The nanobody covers a patch of strands and adjoining loops on a DUF2195 family protein from Vibrio, a surface that mixes aromatic, aliphatic, polar and charged side chains. Structures and effects on binding all come from a model, and nothing is measured.

Target sequence: MKFKFLTLLMFVSLNLNAGDTTVETFVHAVYTYGRDTGQAENMLVVKVSNPVQGCEDGFYISPEDNRTNSGFSSLLLSAFHANSKVYFAAYTHDLKIGQHCKAHSIGLVR

Starting nanobody: QVQLQESGGGLVQAGGSLRLSCAASGSIFRIDYMGWYRQAPGKQREFVAISNGISSVYAGSVKGRFTISRDNAKNTVYLQMNSLEPEDTAVYYCNVSFGLSSYWGQGTQVTVSA

Folding the sequences together gives this model.
């Protein structure tokens, strides 16, 4: 009677899905959240005009990034009012909230 | 709290058409996106179509065959599904998004027979 141990080959997907995604789009809406909103407190949530596959609900800027870098809110406000194209770089895995991707970089582009 | 009521699923022969509907009700302050996702047996839920009320985005596998539309006065989203194929067989879920919040329907079964 021979028992062979089934060797579970763990696919070490070394963050093939943890890289950045980049997109250029337009701002449809921007939300910020006050106290007592739980996970959303002091977050920026961005809805884009053409929802992006993989980030279908849009993007968020973490509370820490929003607090420490006023550039995020300033550029988003400018893009919203001017209807300017915005570049987003966001993480595609592990840091999503629902279908919102965590953005780490934004820029106004033409 | 938002409630979603899906309808229009069923059995159809390949090449046929179906129209799905989803009405949102309850404590609706604002809706940013309404969309459709599907899940086939043994597969992950996948994106089908989404609309912000002005423009729409489709998964590559359904583009040209499916059309999403919204009636904002009724908080209702539709999915017109034409040229249906057996690979379109899935449970179709309505999704509504507002800010960070996301709401899901119970799903409606679509079965496409050869």
């Amino acid at each position: 009677m021979k028992f062979k141990f089934l060797t579970l080959l763990m696919f070490v997907s070394l963050n093939l899905n943890a890289g950045d995604t980049t997109v250029e789009t337009f701002v449809h809406a921007v939300y910020t959240y006050g106290r007592d909103t739980g996970q959303a407190e002091n977050m920026l949530v961005v809805k884009v005009s053409n929802p992006v596959q993989g980030c279908e609900d849009g993007f968020y800027i973490s509370p820490e990034d929003n607090r420490t870098n006023s550039g995020f809110s300033s550029l988003l406000l400018s893009a919203f009012h001017a209807n300017s194209k915005v570049y987003f770089a966001a993480y595609t895995h592990d840091l999503k909230i629902g279908q919102h991707c965590k953005a780490h970089s934004i820029g106004l582009v033409r | 709290q938002v409630q979603l009521q899906e309808s229009g699923g069923g059995l159809v022969q390949a090449g046929g058409s179906l129209r799905l509907s989803c009405a949102a009700s309850g404590s609706i302050f604002r809706i940013d996106y309404m969309g459709w996702y599907r899940q086939a047996p043994g597969k992950q839920r996948e994106f089908v179509a989404i609309s912000n009320g002005i423009s729409s985005v489709y998964a590559g596998s359904v583009k040209g065959r499916f059309t999403i539309s919204r009636d904002n006065a009724k908080n209702t989203v539709y999915l017109q599904m034409n040229s249906l194929e057996p690979e379109d067989t899935a449970v179709y879920y309505c999704n509504v998004s507002f800010g960070l919040s996301s709401y899901w329907g119970q799903g409606t079964q679509v079965t496409v027979s050869a």

Numbering is sequential along each chain, without an antibody scheme, and "position" always refers to the binder. Initially, CDR1 lies against target Y31 and K47, CDR2 follows the target loop around P51, and CDR3 reaches target V45 and H100. Each candidate is built from and compared with the parent, the best design so far.

The first candidate combines D to N at position 32 (CDR1) with G to Q at 99 and L to V at 100 (CDR3), and is predicted to bind far worse. The parent residues touch target Y31, K47 and a hydrophobic patch around V45. No reliable pose emerges, and the three effects cannot be separated.

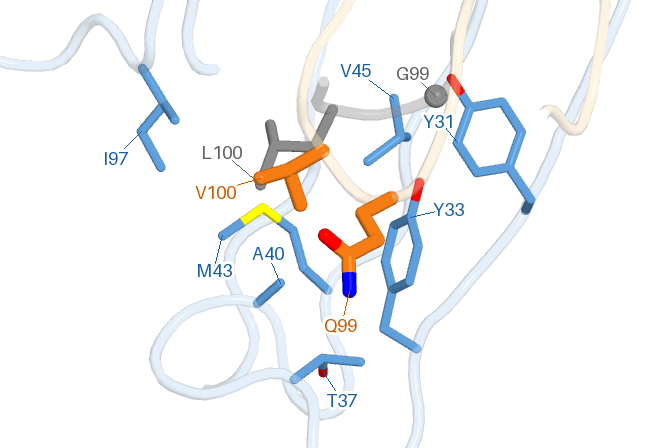
L to V at 100 and G to Q at 99 near target Y31 and V45, with old side chains gray, new ones orange and target residues blue. Only one of the repeated predictions is pictured each time, with dashes for its possible hydrogen bonds; the description keeps to bonds found in a majority of the models.

With R to Y at position 30 (CDR1), S to G at 55 (CDR2) and L to I at 100, predicted binding is about unchanged. Side-chain hydrogen bonds to target Y31, S49 and N50 disappear, while isoleucine still packs against target V45, I97 and H100. Those bonds seem dispensable in this combination, and the parent stays.

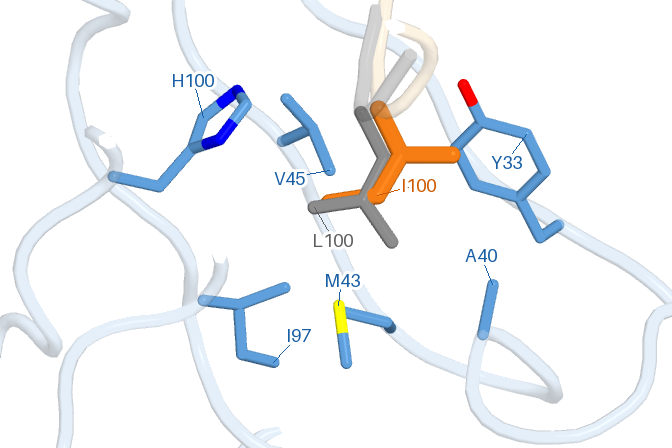
L to I at 100 beside target V45, I97 and H100.

G to R at position 99, alone, makes the modelled interaction much weaker. The glycine backbone hydrogen-bonds to target K47 and H100, and the candidate has no dependable pose. Arginine could form the same backbone bonds, so contacts do not explain the loss.

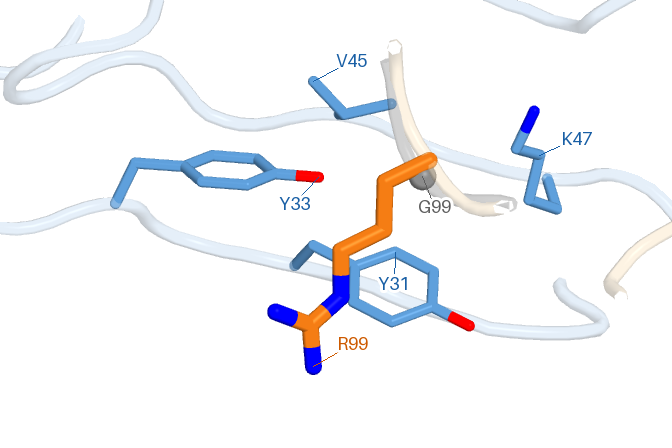
G to R at 99, overlaid on the parent's pose near target Y31 and K47.

R to L at position 30, D to W at 32, N to Y at 52 (CDR2) and S to N at 102 (CDR3) are together expected to hurt badly. The first three replace side chains that hydrogen-bond to target Y31 or the S49 backbone, while the fourth only grazes target D57. The model cannot place this candidate with confidence.

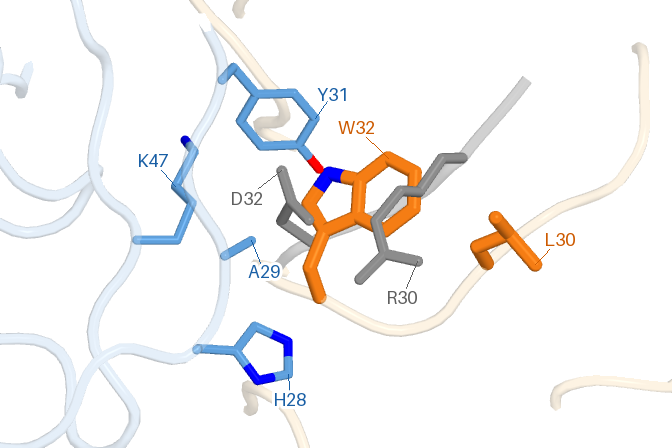
D to W at 32 and R to L at 30, overlaid on the parent's pose near target H28 and Y31.

Predicted binding falls sharply with L to N at position 100, and the pose becomes uncertain. Leucine lies against target A40, M43, V45 and I97, a largely nonpolar surface that probably offers a small amide little in return for shedding water.

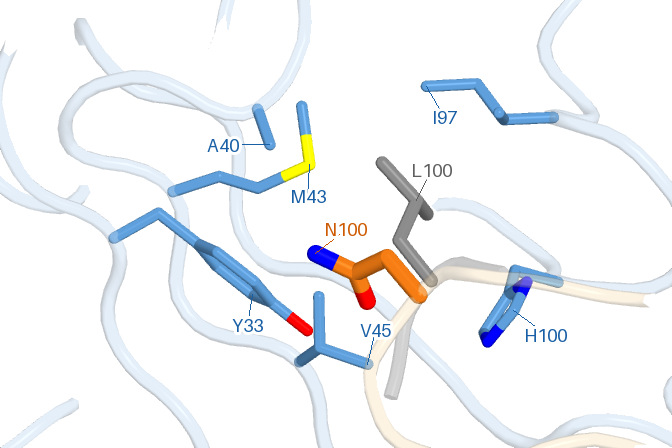
L to N at 100, overlaid on the parent's pose near target M43 and V45.

A candidate carrying I to Y at position 50 and S to Q at 55 (CDR2), plus F to E at 98 (CDR3), is predicted to bind much worse. The substitutions enlarge two residues facing the target's P51 loop and replace a ring on target Y31 with a charge. No convincing pose shows which matters.

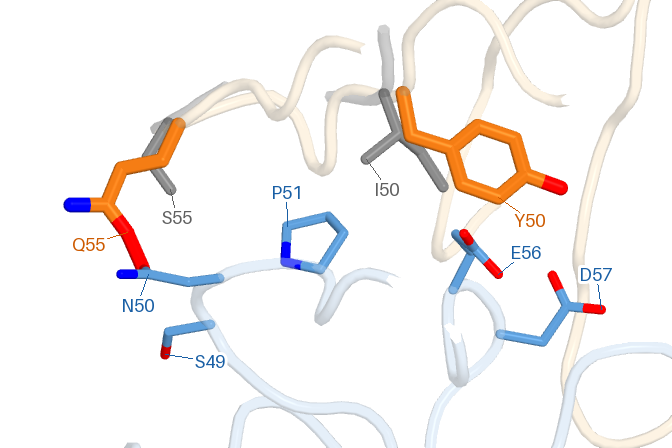
I to Y at 50 and S to Q at 55 near target S49, P51 and E56.

S to L at position 55 greatly weakens the modelled interaction, leaving no credible pose. Serine hydrogen-bonds to target N50 and the S49 backbone. Since the glycine-bearing candidate tolerates losing those bonds, added bulk is the likelier problem.

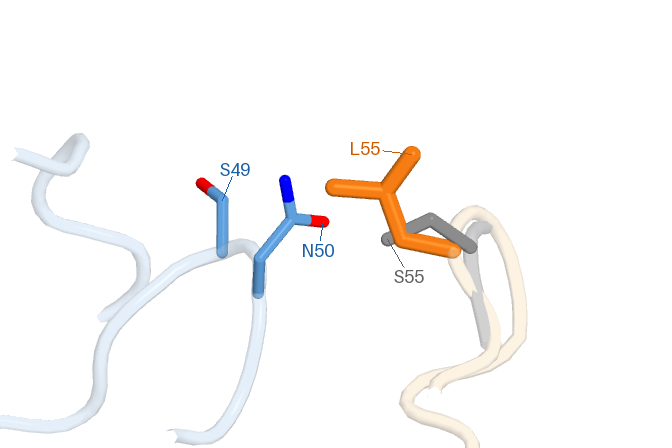
S to L at 55, overlaid on the parent's pose beside target S49 and N50.

R to W at position 30, D to Y at 32 and G to F at 99 are expected to hurt severely. Three aromatic rings arrive where the parent hydrogen-bonds to target Y31, K47 and H100. Crowding or lost charge may contribute, but the placement is too uncertain to tell.

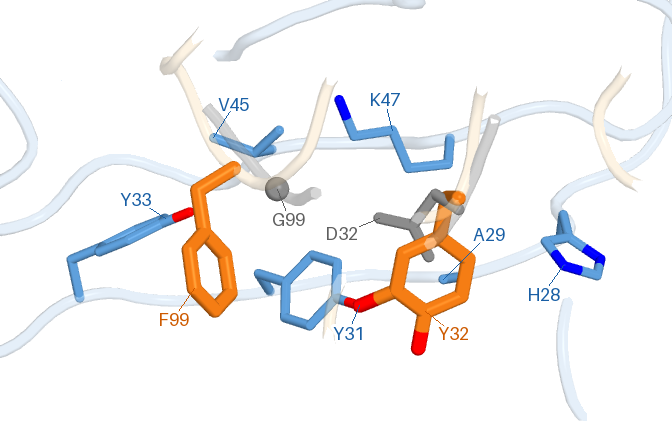
G to F at 99 and D to Y at 32 near target Y31 and K47.

Y to R at position 33 (CDR1) is predicted to bind better and becomes the parent. Tyrosine packs against target K47, P51 and D57, whereas arginine lies along target E56 and forms a salt bridge with D57. A positive charge plausibly suits this acidic pair. Binder framework Y37 also gains a hydrogen bond to target E56, and binder N52 takes up the bond to the target V48 backbone that tyrosine leaves.

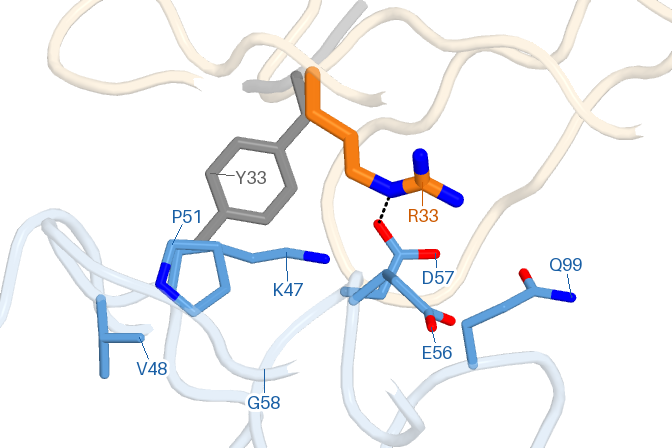
Y to R at 33 near target K47, E56 and D57.

On this parent, D to N at position 32 makes the modelled interaction far weaker, with no trustworthy pose. Aspartate hydrogen-bonds to target Y31 and rests against K47. Asparagine is similar in size but neutral, suggesting that negative charge beside the lysine matters.

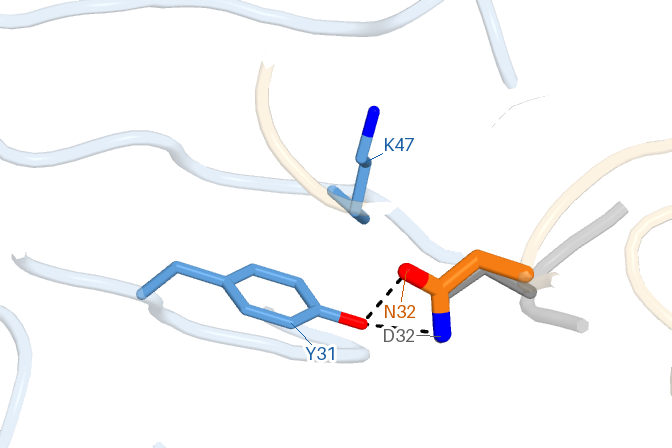
D to N at 32 beside target Y31 and K47.

Together, D to E at position 32, R to S at 33, V to I at 57 (CDR2) and L to Y at 100 are expected to help, and all four are carried forward. Glutamate forms a salt bridge with target K47, and isoleucine extends its packing from target P51 to V52. Tyrosine hydrogen-bonds to target Q39 but leaves M43, V45 and H100, while serine gives up the bridge to target D57. The gains apparently outweigh the losses, though none can be credited individually.

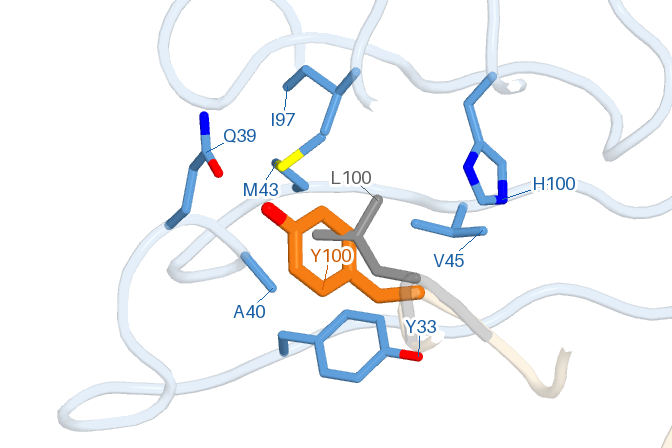
L to Y at 100 among target Y33, Q39 and V45.

The next candidate has E to D at position 32, I to E at 54 (CDR2), S to Y at 55 and I to Y at 57, and is predicted to bind worse. Aspartate retains the bridge to target K47, so CDR2 is the likelier cause. Position 54 loses most of its packing on target H28 and S49, position 55 its hydrogen bond to target S49, and position 57 its contact with target V52.

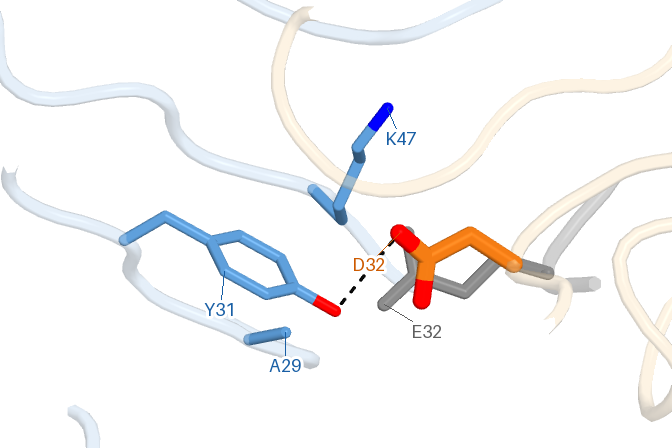
E to D at 32 beside target Y31 and K47.

The modelled interaction gets much weaker with S to H at position 33, I to Q at 50 and S to Q at 97 (CDR3). All three sites face target E56 or D57, and serine at 97 hydrogen-bonds to the latter. Larger side chains may crowd this area, though no firm pose supports the idea.

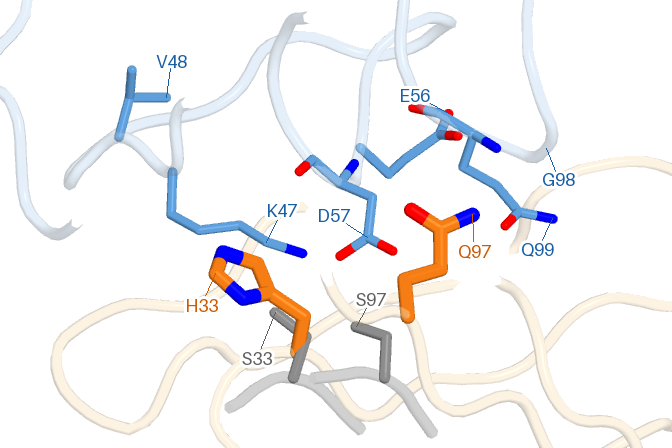
S to H at 33 and S to Q at 97, overlaid on the parent's pose near target K47 and D57.

Y to F at position 58 (CDR2), F to A at 98, G to S at 99 and Y to D at 100 are expected to hurt heavily. Position 58 only brushes target Q53, but the others alter the CDR3 stretch on target Y31, K47 and I97. The pose is unresolved, although a charge on the hydrophobic patch is a plausible liability.

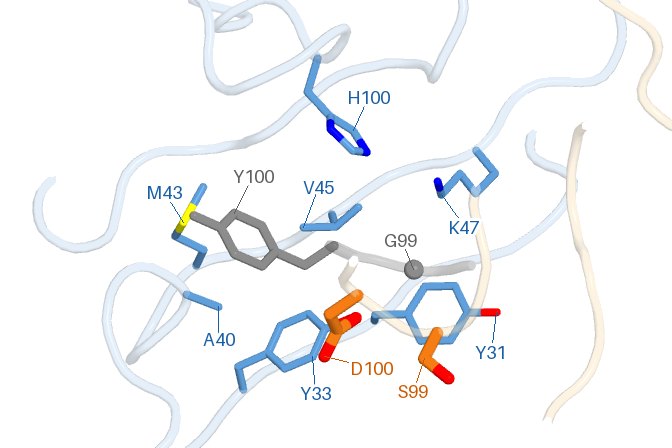
Y to D at 100 and G to S at 99, overlaid on the parent's pose near target V45 and H100.

Combining E to Y at position 32, N to I at 52 and F to W at 98 gives far worse predicted binding and no settled pose. The substitutions remove the acid paired with target K47 and the amide bonded to the target V48 and S49 backbone, and enlarge the ring on target Y31. Any of these could contribute.

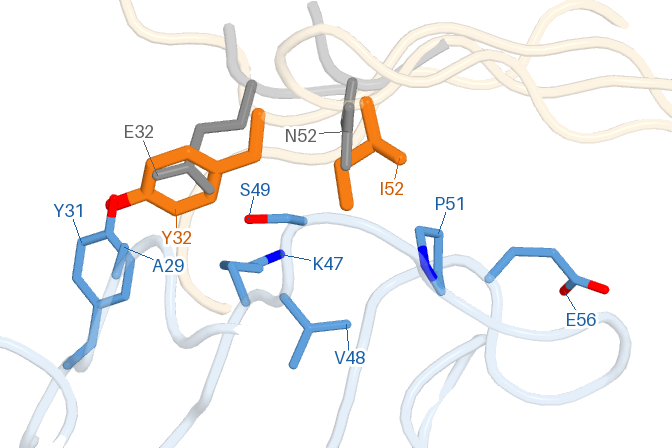
E to Y at 32 and N to I at 52, overlaid on the parent's pose near target K47 and S49.

With S to R at position 33, G to R at 99 and Y to I at 100, the modelled interaction gets stronger, and this candidate becomes the parent. Position 33 regains its bridge to target D57, and isoleucine trades target Q39 and A40 for M43, V45 and H100. Arginine at 99 keeps the backbone bonds and packs on target Y31, which binder F98 leaves. That substitution is strongly unfavorable alone on the starting design, so its effect appears to depend on the surrounding sequence.

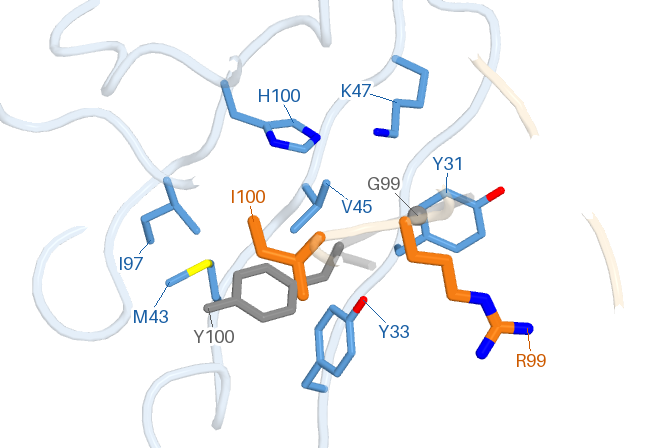
Y to I at 100 and G to R at 99 near target Y31, V45 and H100.

S to D at position 97 is predicted to bind far worse and yields no reliable pose. Serine hydrogen-bonds to target D57, so aspartate probably sets two negative charges against each other.

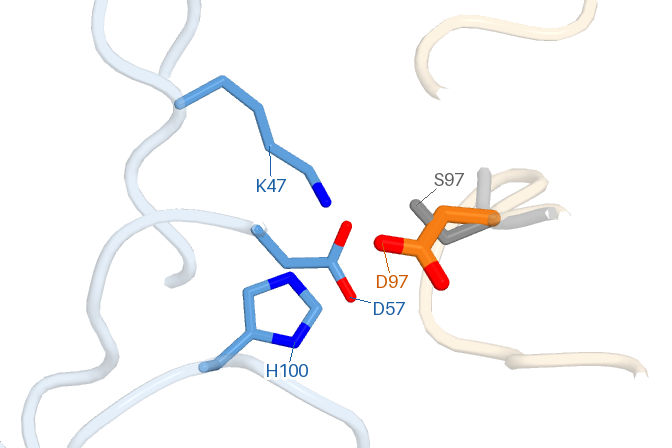
S to D at 97, overlaid on the parent's pose near target K47 and D57.

The best design overall carries D to E at position 32, Y to R at 33, V to I at 57, G to R at 99 and L to I at 100. It is predicted to bind far better than the start, with a confidently modelled interface.

Final nanobody: QVQLQESGGGLVQAGGSLRLSCAASGSIFRIERMGWYRQAPGKQREFVAISNGISSIYAGSVKGRFTISRDNAKNTVYLQMNSLEPEDTAVYYCNVSFRISSYWGQGTQVTVSA

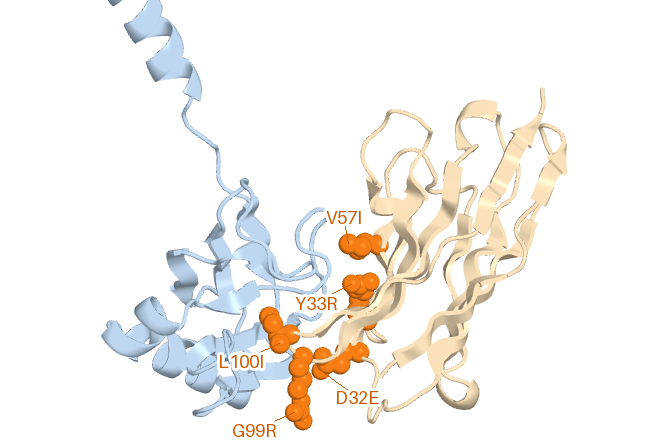
The final complex, with the target pale blue, the binder pale orange and side chains that differ from the start as orange spheres.

The predictions favor complementary charges: an acid at position 32 for target K47, and arginine at 33 for target D57, although serine at 33 works in one combination. Position 100 suits a sizeable hydrophobic residue near target Y33 and I97, while the backbone at 99 and 100 bonds to target K47, H100 and Y33. The favored design also keeps serine at 97 beside target D57, asparagine at 52 and a small residue at 55 along the target's S49 loop, and isoleucine at 54 and 57 for packing. Framework Y37 and F47 cover target E56. The predictions argue against neutralizing position 32, an acid at 97, bulk at 55 and a small polar residue at 100, and they support arginine at 99 only alongside the other substitutions.